Interviewer: The target is a desulfoferrodoxin ferrous iron-binding domain-containing protein from Bacteroidota, possibly just one domain of it.

Target sequence: MKKIILPFIFLTLFALASKADPAKKVNLIYKSDTLSIEIVHPVKNANDHYIDLIIVLIDDKEFKTYKPKKQTNINAELMKIVIPKLKKGSEIVVKTRCNQFGNKNGSLDVQ

Starting minibinder sequence: NLEADRLLAKSGSMLDKLEALVDNPDADPEDFLEVALEIKTFAEGPLKEAGIKVDGEEDQDEFNRRMQEHIDRFNAIMAKFQAKLAAAQ

Here is the predicted structure of the unmutated complex.
Amino acid sequence: MKKIILPFIFLTLFALASKADPAKKVNLIYKSDTLSIEIVHPVKNANDHYIDLIIVLIDDKEFKTYKPKKQTNINAELMKIVIPKLKKGSEIVVKTRCNQFGNKNGSLDVQ
Amino acid sequence: NLEADRLLAKSGSMLDKLEALVDNPDADPEDFLEVALEIKTFAEGPLKEAGIKVDGEEDQDEFNRRMQEHIDRFNAIMAKFQAKLAAAQ
Repeated sequence: MKKIILPFIFLTLFALASKADPAKKVNLIYKSDTLSIEIVHPVKNANDHYIDLIIVLIDDKEFKTYKPKKQTNINAELMKIVIPKLKKGSEIVVKTRCNQFGNKNGSLDVQ
Repeated sequence: NLEADRLLAKSGSMLDKLEALVDNPDADPEDFLEVALEIKTFAEGPLKEAGIKVDGEEDQDEFNRRMQEHIDRFNAIMAKFQAKLAAAQ
């Protein structure tokens, strides 16, 4: 007897994402002790398709990790972070991941 | 990026096994579903976690491309399995 046929219909609902969808770009601005992060990631529904991991590194050391549960809007994830007293020449790297697979980084050398 | 490459290769091997099961007319459907679940769990766990550790724009684009290939392949094999079950009814 084929006991798994009915549960199989539900398994097709749990297939992998239809495609990997990394952010298009990660724009960074550091000004007045504030890091502004724009993660360009166009989606149809910001509540179920979003950037689910953001890691900020300063000079190759992890500064902060964010795990959003939804996207700011359908075009992007937006954040502002106060980071005082960064030296000229410090490197900021922001690593991002989409909950439907796909990674994209941005970087900025502090002026 | 050696770990990401190793995990992608492992995912490819698991997909080969899944494809062999869907193409085998004598295979038990429960064996297919067990392997499919293993691939999904691996992709959503260790493989996804390895992606964030990939450094460099070119290497990151390549990882995203290979992930897309694995997703497409997995979903195609799942669709073939569903078609087989539908035809058997």

Designer: Every structure and outcome here is a computed prediction, with no experiment behind it.

Interviewer: The first variant is Q60Y. Binder Q60 lies against target N103 and K104 and hydrogen-bonds to N105, including its backbone. What does tyrosine do?

Designer: The modelled interaction gets weaker. Y60 keeps a hydrogen bond to N105 but loses that residue's backbone and the contact with K104. Binder N64 also leaves target P22. The rigid ring may fit this strand poorly.

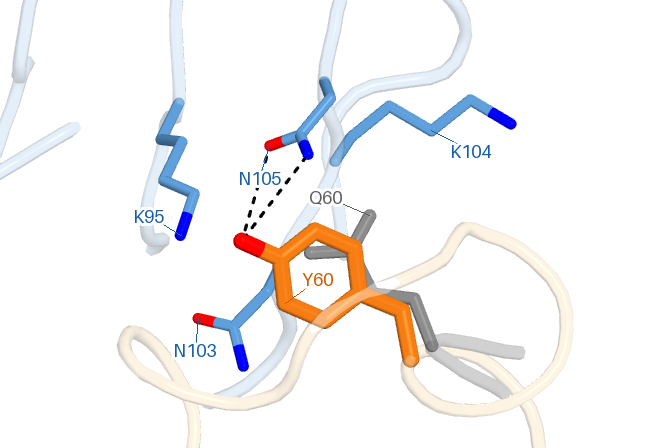
Q60Y near target N103, K104 and N105, with the old side chain gray, the new one orange and target residues blue. These views use one predicted model apiece and draw its polar contacts as dashes; the discussion ignores those that don't recur across predictions.

Interviewer: What about K48P? Binder K48 forms a salt bridge with target D52, rests on R97, N99 and F101, and hydrogen-bonds to the N99 backbone.

Designer: It is predicted to be harmful, and the binder has no reliable placement. Proline cannot supply lysine's charge or reach, and it probably distorts the second helix.

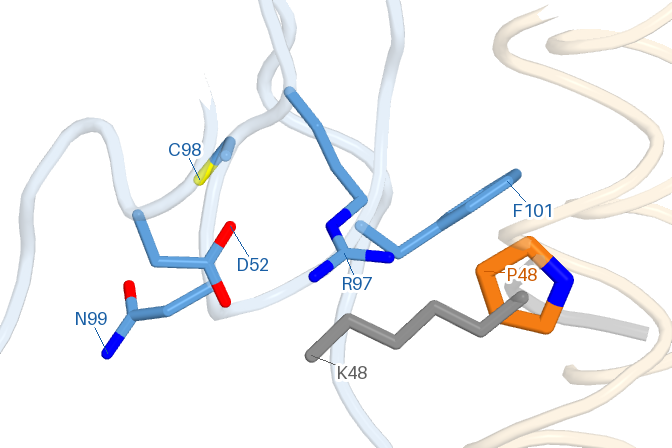
K48P beside target D52, R97, N99 and F101.

Interviewer: Suppose Q60S comes with F74I, where the binder's phenylalanine touches target L16.

Designer: The pair is expected to reduce affinity sharply, leaving the binding position uncertain. Both side chains shrink and may lose their reach, but I can't separate their effects.

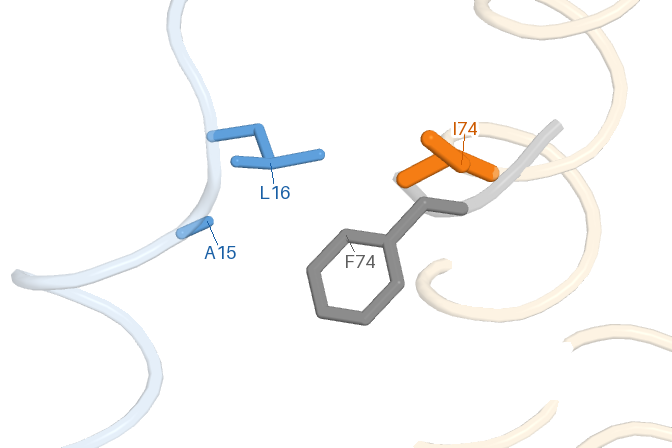
F74I near target A15 and L16, with the variant overlaid on the earlier pose.

Interviewer: And E49K? Binder E49 only grazes target R97.

Designer: That is expected to hurt. K49 finds no lasting partner, while binder K48 leaves target N99 and binder I52 leaves target T96. Replacing a negative charge with a positive one near an arginine plausibly brings repulsion.

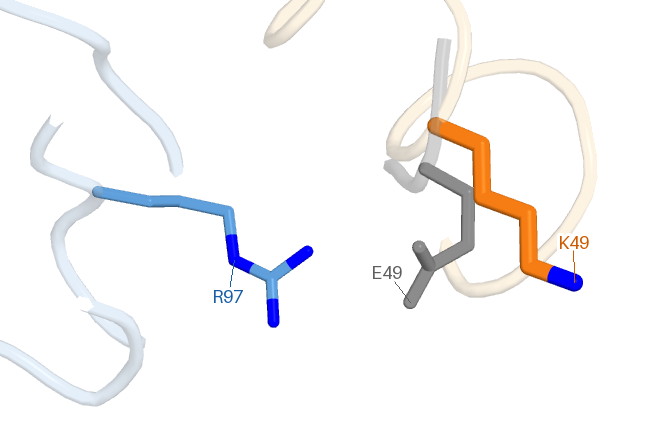
E49K beside target R97.

Interviewer: Take Q60L with F74V. The glutamine again starts along target N103 to N105, and the phenylalanine against L16.

Designer: The modelled interaction gets stronger, so this variant becomes the baseline. The binder shifts: L60 rests on target N103 and K104 without glutamine's hydrogen bonds, and V74 meets target F14. Binder L37 reaches target F10, and binder I52 gains target I55 and a backbone hydrogen bond to K95, though binder G51 loses its bond to N103. Better nonpolar packing may explain it, but neither swap can take the credit alone.

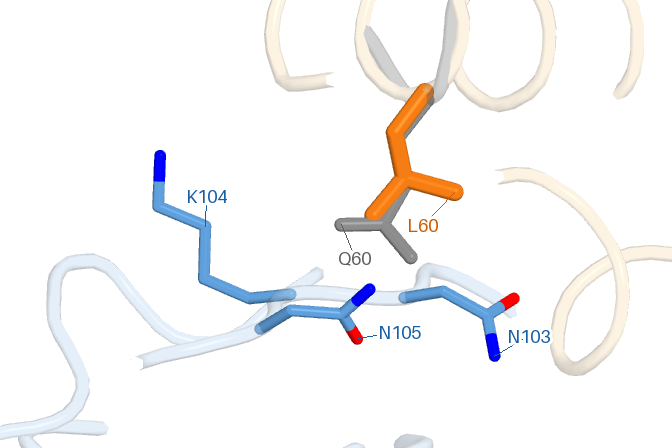
Q60L alongside target N103, K104 and N105.

Interviewer: Binder G51 now only brushes target N103. How does G51E fare?

Designer: It is predicted to be very harmful, with no trustworthy arrangement of the complex. A carboxylate may be costly to tuck against the target's strand without a suitable partner.

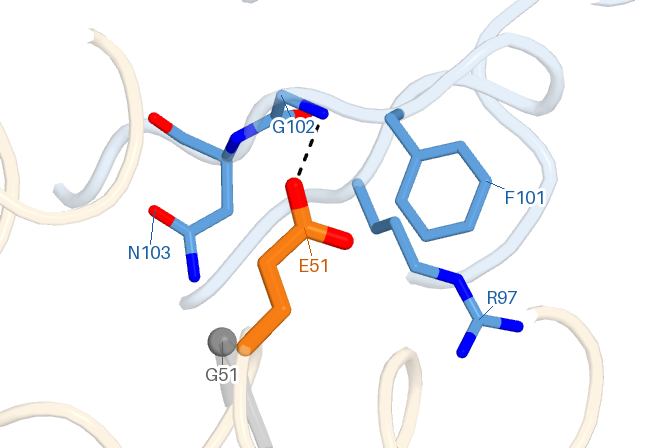
G51E near target R97, F101, G102 and N103.

Interviewer: What happens with D72T? That aspartate, in the binder's third helix, makes marginal contact with target S18.

Designer: It is expected to enhance affinity and joins the baseline. T72 itself has no persistent contact. Binder A43 regains target F101, while binder L37 and F81 lose target F10 and L11. Those contacts don't clearly explain the gain.

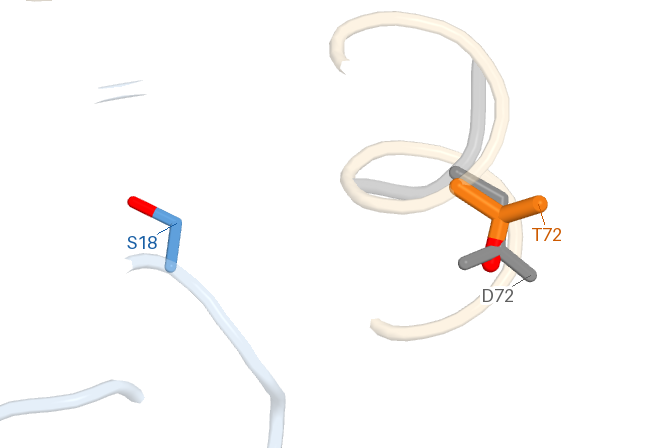
D72T near target S18.

Interviewer: Consider G51A with V74Q. The binder's glycine skims target N103, and its valine sits against F14.

Designer: Together they are predicted to be harmless, with no real gain, so the baseline stays. A51 still just skims N103, and Q74 has no stable partner. Binder K48 also loses its salt bridge to target D52. The valine's contact seems dispensable here, unless alanine compensates.

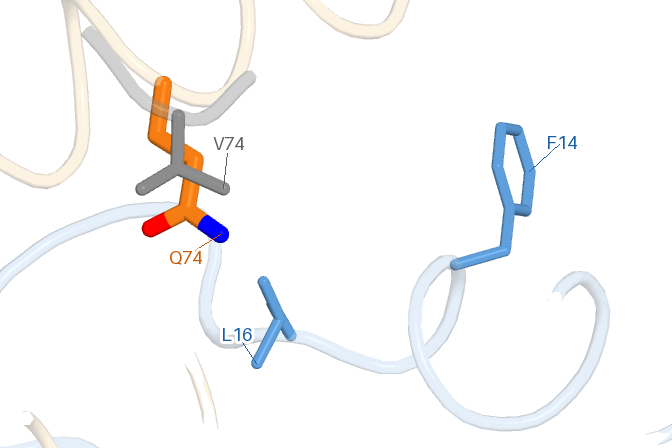
V74Q near target F14 and L16.

Interviewer: Binder N64 fits against target P22 and G102 and hydrogen-bonds to the N103 backbone. What does N64D do?

Designer: The modelled interaction gets much weaker, and no dependable binding position emerges. Aspartate has nearly the same shape, but it is charged and lacks the amide's hydrogen-bond donor. Either difference could matter so close to the target's backbone.

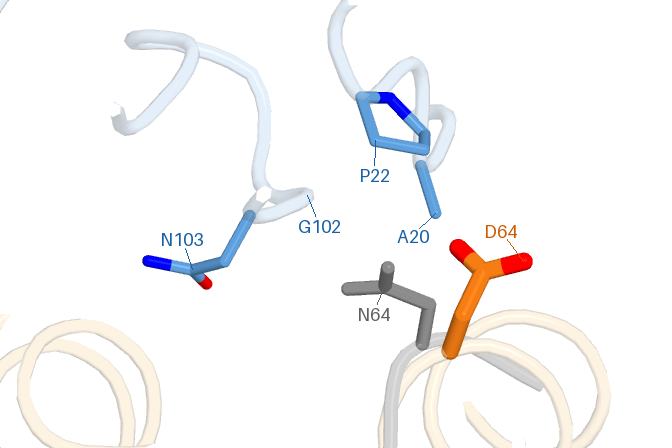
N64D among target A20, P22, G102 and N103, with the variant overlaid on the earlier pose.

Interviewer: And N64S, replacing that same asparagine?

Designer: It too is expected to hurt badly, again leaving the placement unresolved. Serine is neutral, so charge cannot explain both results. The site probably needs asparagine's reach and its donor together.

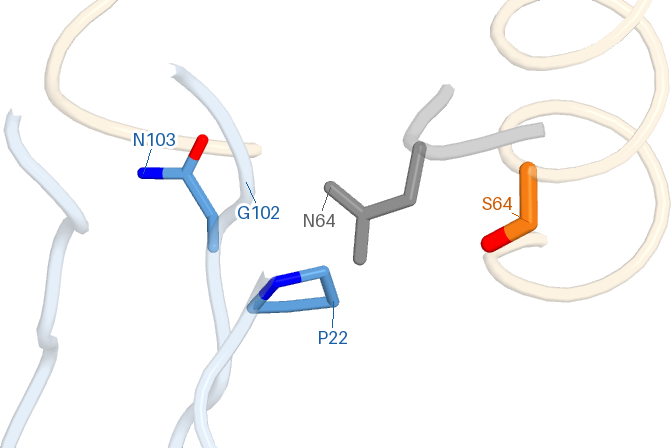
N64S near target P22, G102 and N103, with the variant overlaid on the earlier pose.

Interviewer: What if G51A is paired with L60Q? The binder's glycine is just within reach of target N103, and its leucine lies on N103 and K104.

Designer: This variant is expected to reduce affinity, even though A51 makes a backbone hydrogen bond to N103 and Q60 recovers its bonds to target N105. Since G51A was tolerated in the other pair, I suspect the loss of leucine, though neither pair isolates it. Added hydrogen bonds need not pay, because polar groups must give up water to form them.

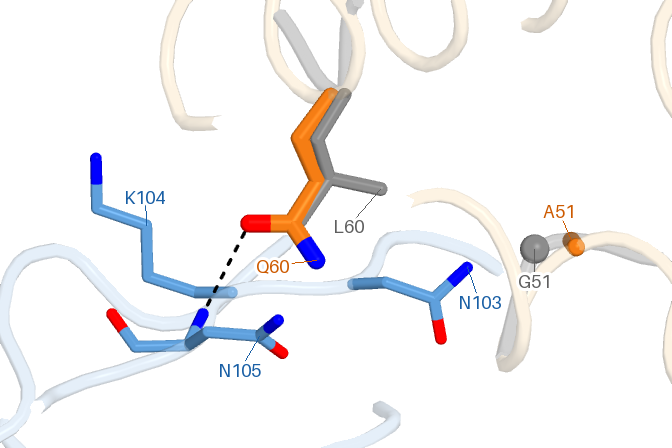
L60Q and G51A beside target N103, K104 and N105.

Interviewer: How about G51L alone, again from the glycine's faint contact with target N103?

Designer: It is predicted to be helpful and is carried into the baseline. L51 makes a backbone hydrogen bond to N103. Binder I71 and N75 engage target A17, and binder F81 returns to target L11, while binder K48 loosens against N99. Alanine made the same backbone bond in a weaker variant, so that bond is unlikely to be the whole reason. Leucine may steady the helix without bringing glutamate's charge.

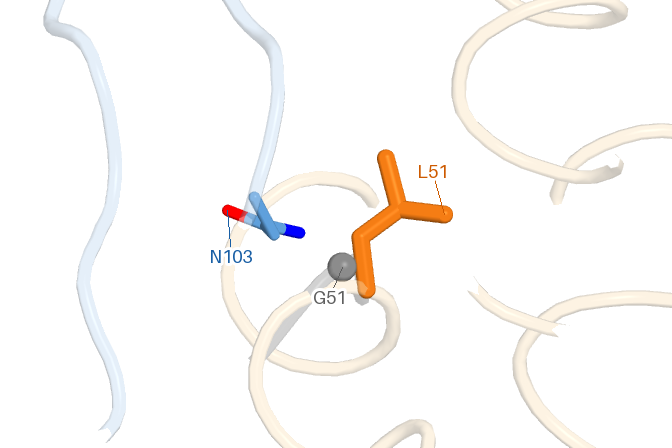
G51L beside target N103.

Interviewer: Binder P29 has no regular partner on the target. What does P29V change?

Designer: The predicted interaction is about the same, and the baseline keeps proline. Valine stays out of contact too, which likely explains the indifference.

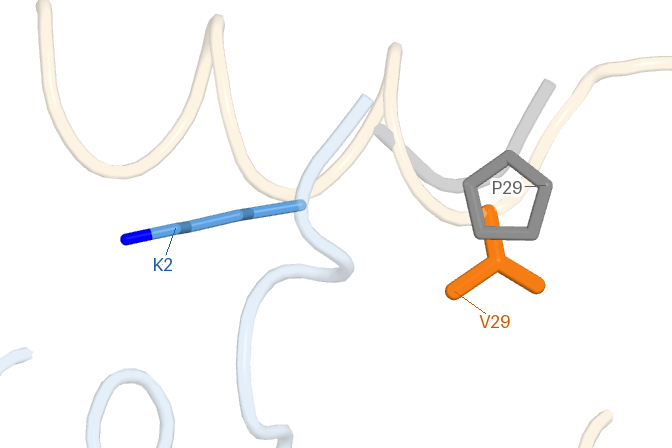
P29V with target K2.

Interviewer: Then I71Y. Binder I71 nestles among target A17, K19, A20 and F101.

Designer: A large drop in affinity is expected. Y71 touches target S18 and F101 but loses the others. Binder A43 leaves F101, binder V74 leaves target L16, and the salt bridge from binder K48 breaks. The ring is probably too bulky for the space between these loops.

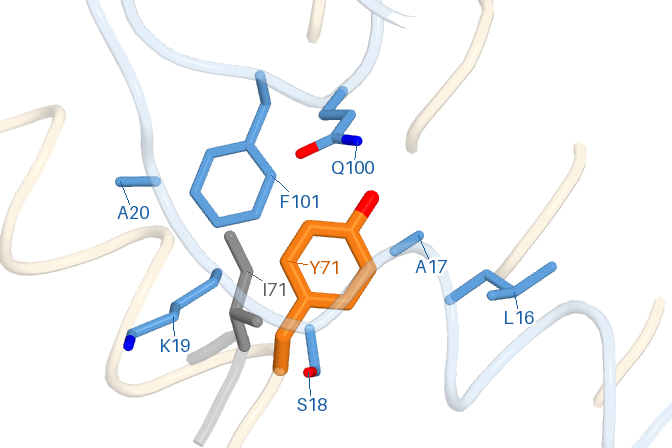
I71Y near target A17, S18, K19, A20 and F101.

Interviewer: What about A43P with I52M? Binder A43 touches target F101. Binder I52 lies on target L53 and K95, with a backbone hydrogen bond to K95.

Designer: The modelled interaction gets far weaker. M52 keeps those contacts and adds target I55 and R97, but P43 loses F101 and the binder shifts. Binder L33 and K40 come off target F10 and F14, and binder K48 loses its salt bridge. Proline within a helix is a natural suspect, although methionine may contribute.

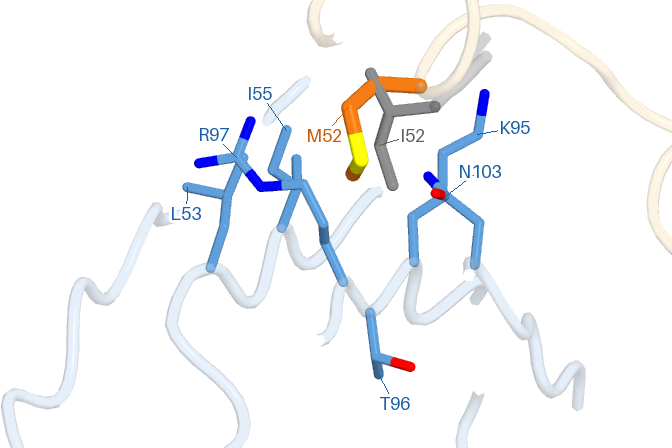
I52M near target L53, I55, K95 and R97.

Interviewer: Take K17E with I39T. Neither binder residue has sustained contact with the target.

Designer: They are predicted to be harmless but no better, and are not kept. The new residues also stay clear of the target, probably why little changes, though binder F81 loses target L11.

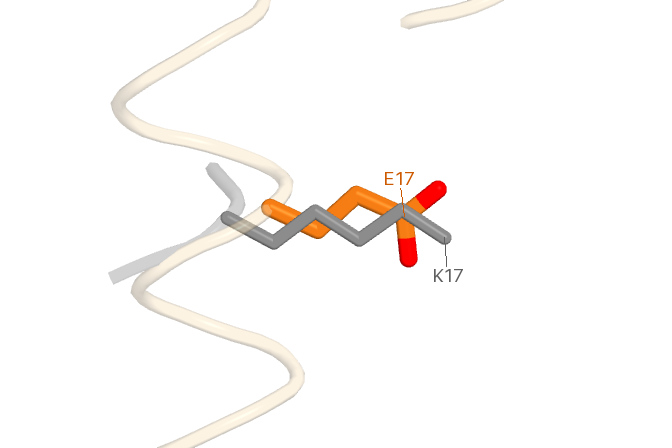
K17E, with no target residue close enough to draw.

Interviewer: And E34R, where the binder's glutamate likewise has no consistent partner?

Designer: It is expected neither to help nor to hurt, so the baseline stands. R34 finds no partner either, and binder I71 slips off target A17. Charge seems to matter little at this position.

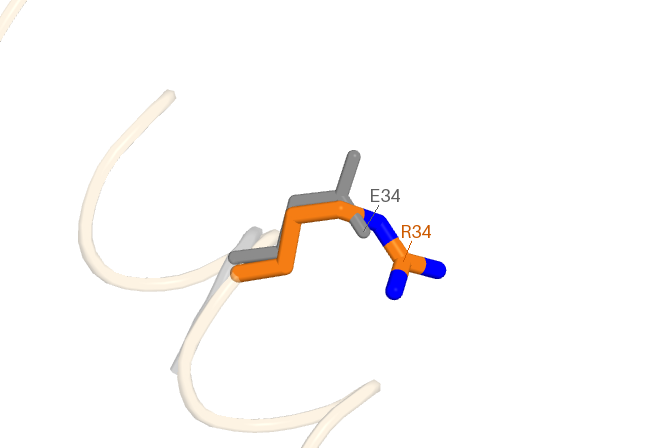
E34R, with no target residue near enough to show.

Interviewer: Which design comes out best overall?

Designer: The one carrying G51L, Q60L, D72T and F74V. Its modelled interaction is far stronger than the starting design's, and the interface is predicted with confidence.

Final sequence: NLEADRLLAKSGSMLDKLEALVDNPDADPEDFLEVALEIKTFAEGPLKEALIKVDGEEDLDEFNRRMQEHITRVNAIMAKFQAKLAAAQ

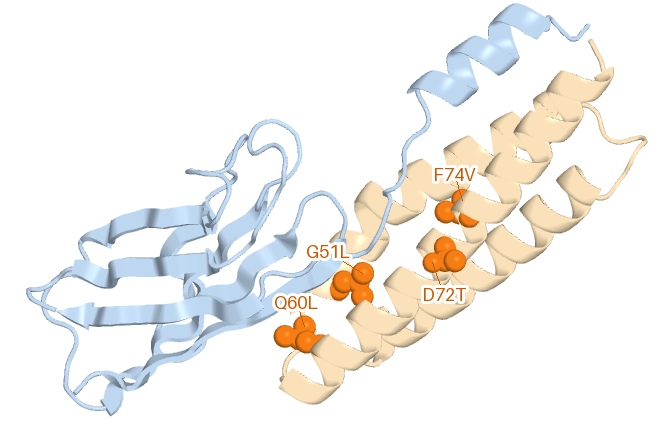
The final complex, with the target pale blue, the binder pale orange and the side chains that differ from the start as orange spheres.

Interviewer: So what does this target want from a binder?

Designer: The predictions favor a close fit around target F101 to N105 and the neighboring loop. On the binder, that means asparagine at 64 to meet the N103 backbone, compact nonpolar isoleucine at 71, and leucine at 51 and probably 60. Binder A43 and M67 help cover F101.

Along the target's strands, the favored design has binder K48 pairing with target D52, and binder I52 lying on target L53 and K95. Binder D55 and E57 form salt bridges to target K95 and K104, though neither was varied. Binder L33, A36, V74, M78 and F81 cover the hydrophobic stretch from target P7 to L16, with position 74 appearing to allow some latitude. Threonine is favored over aspartate at binder 72, for unclear reasons.

The predictions argue against negative charge at binder 51 or 64, serine at 64, lysine at 49, tyrosine at 60 or 71, and proline at 48 and probably 43. Swaps at binder 17, 29, 34 and 39, away from the interface, offer little predicted gain.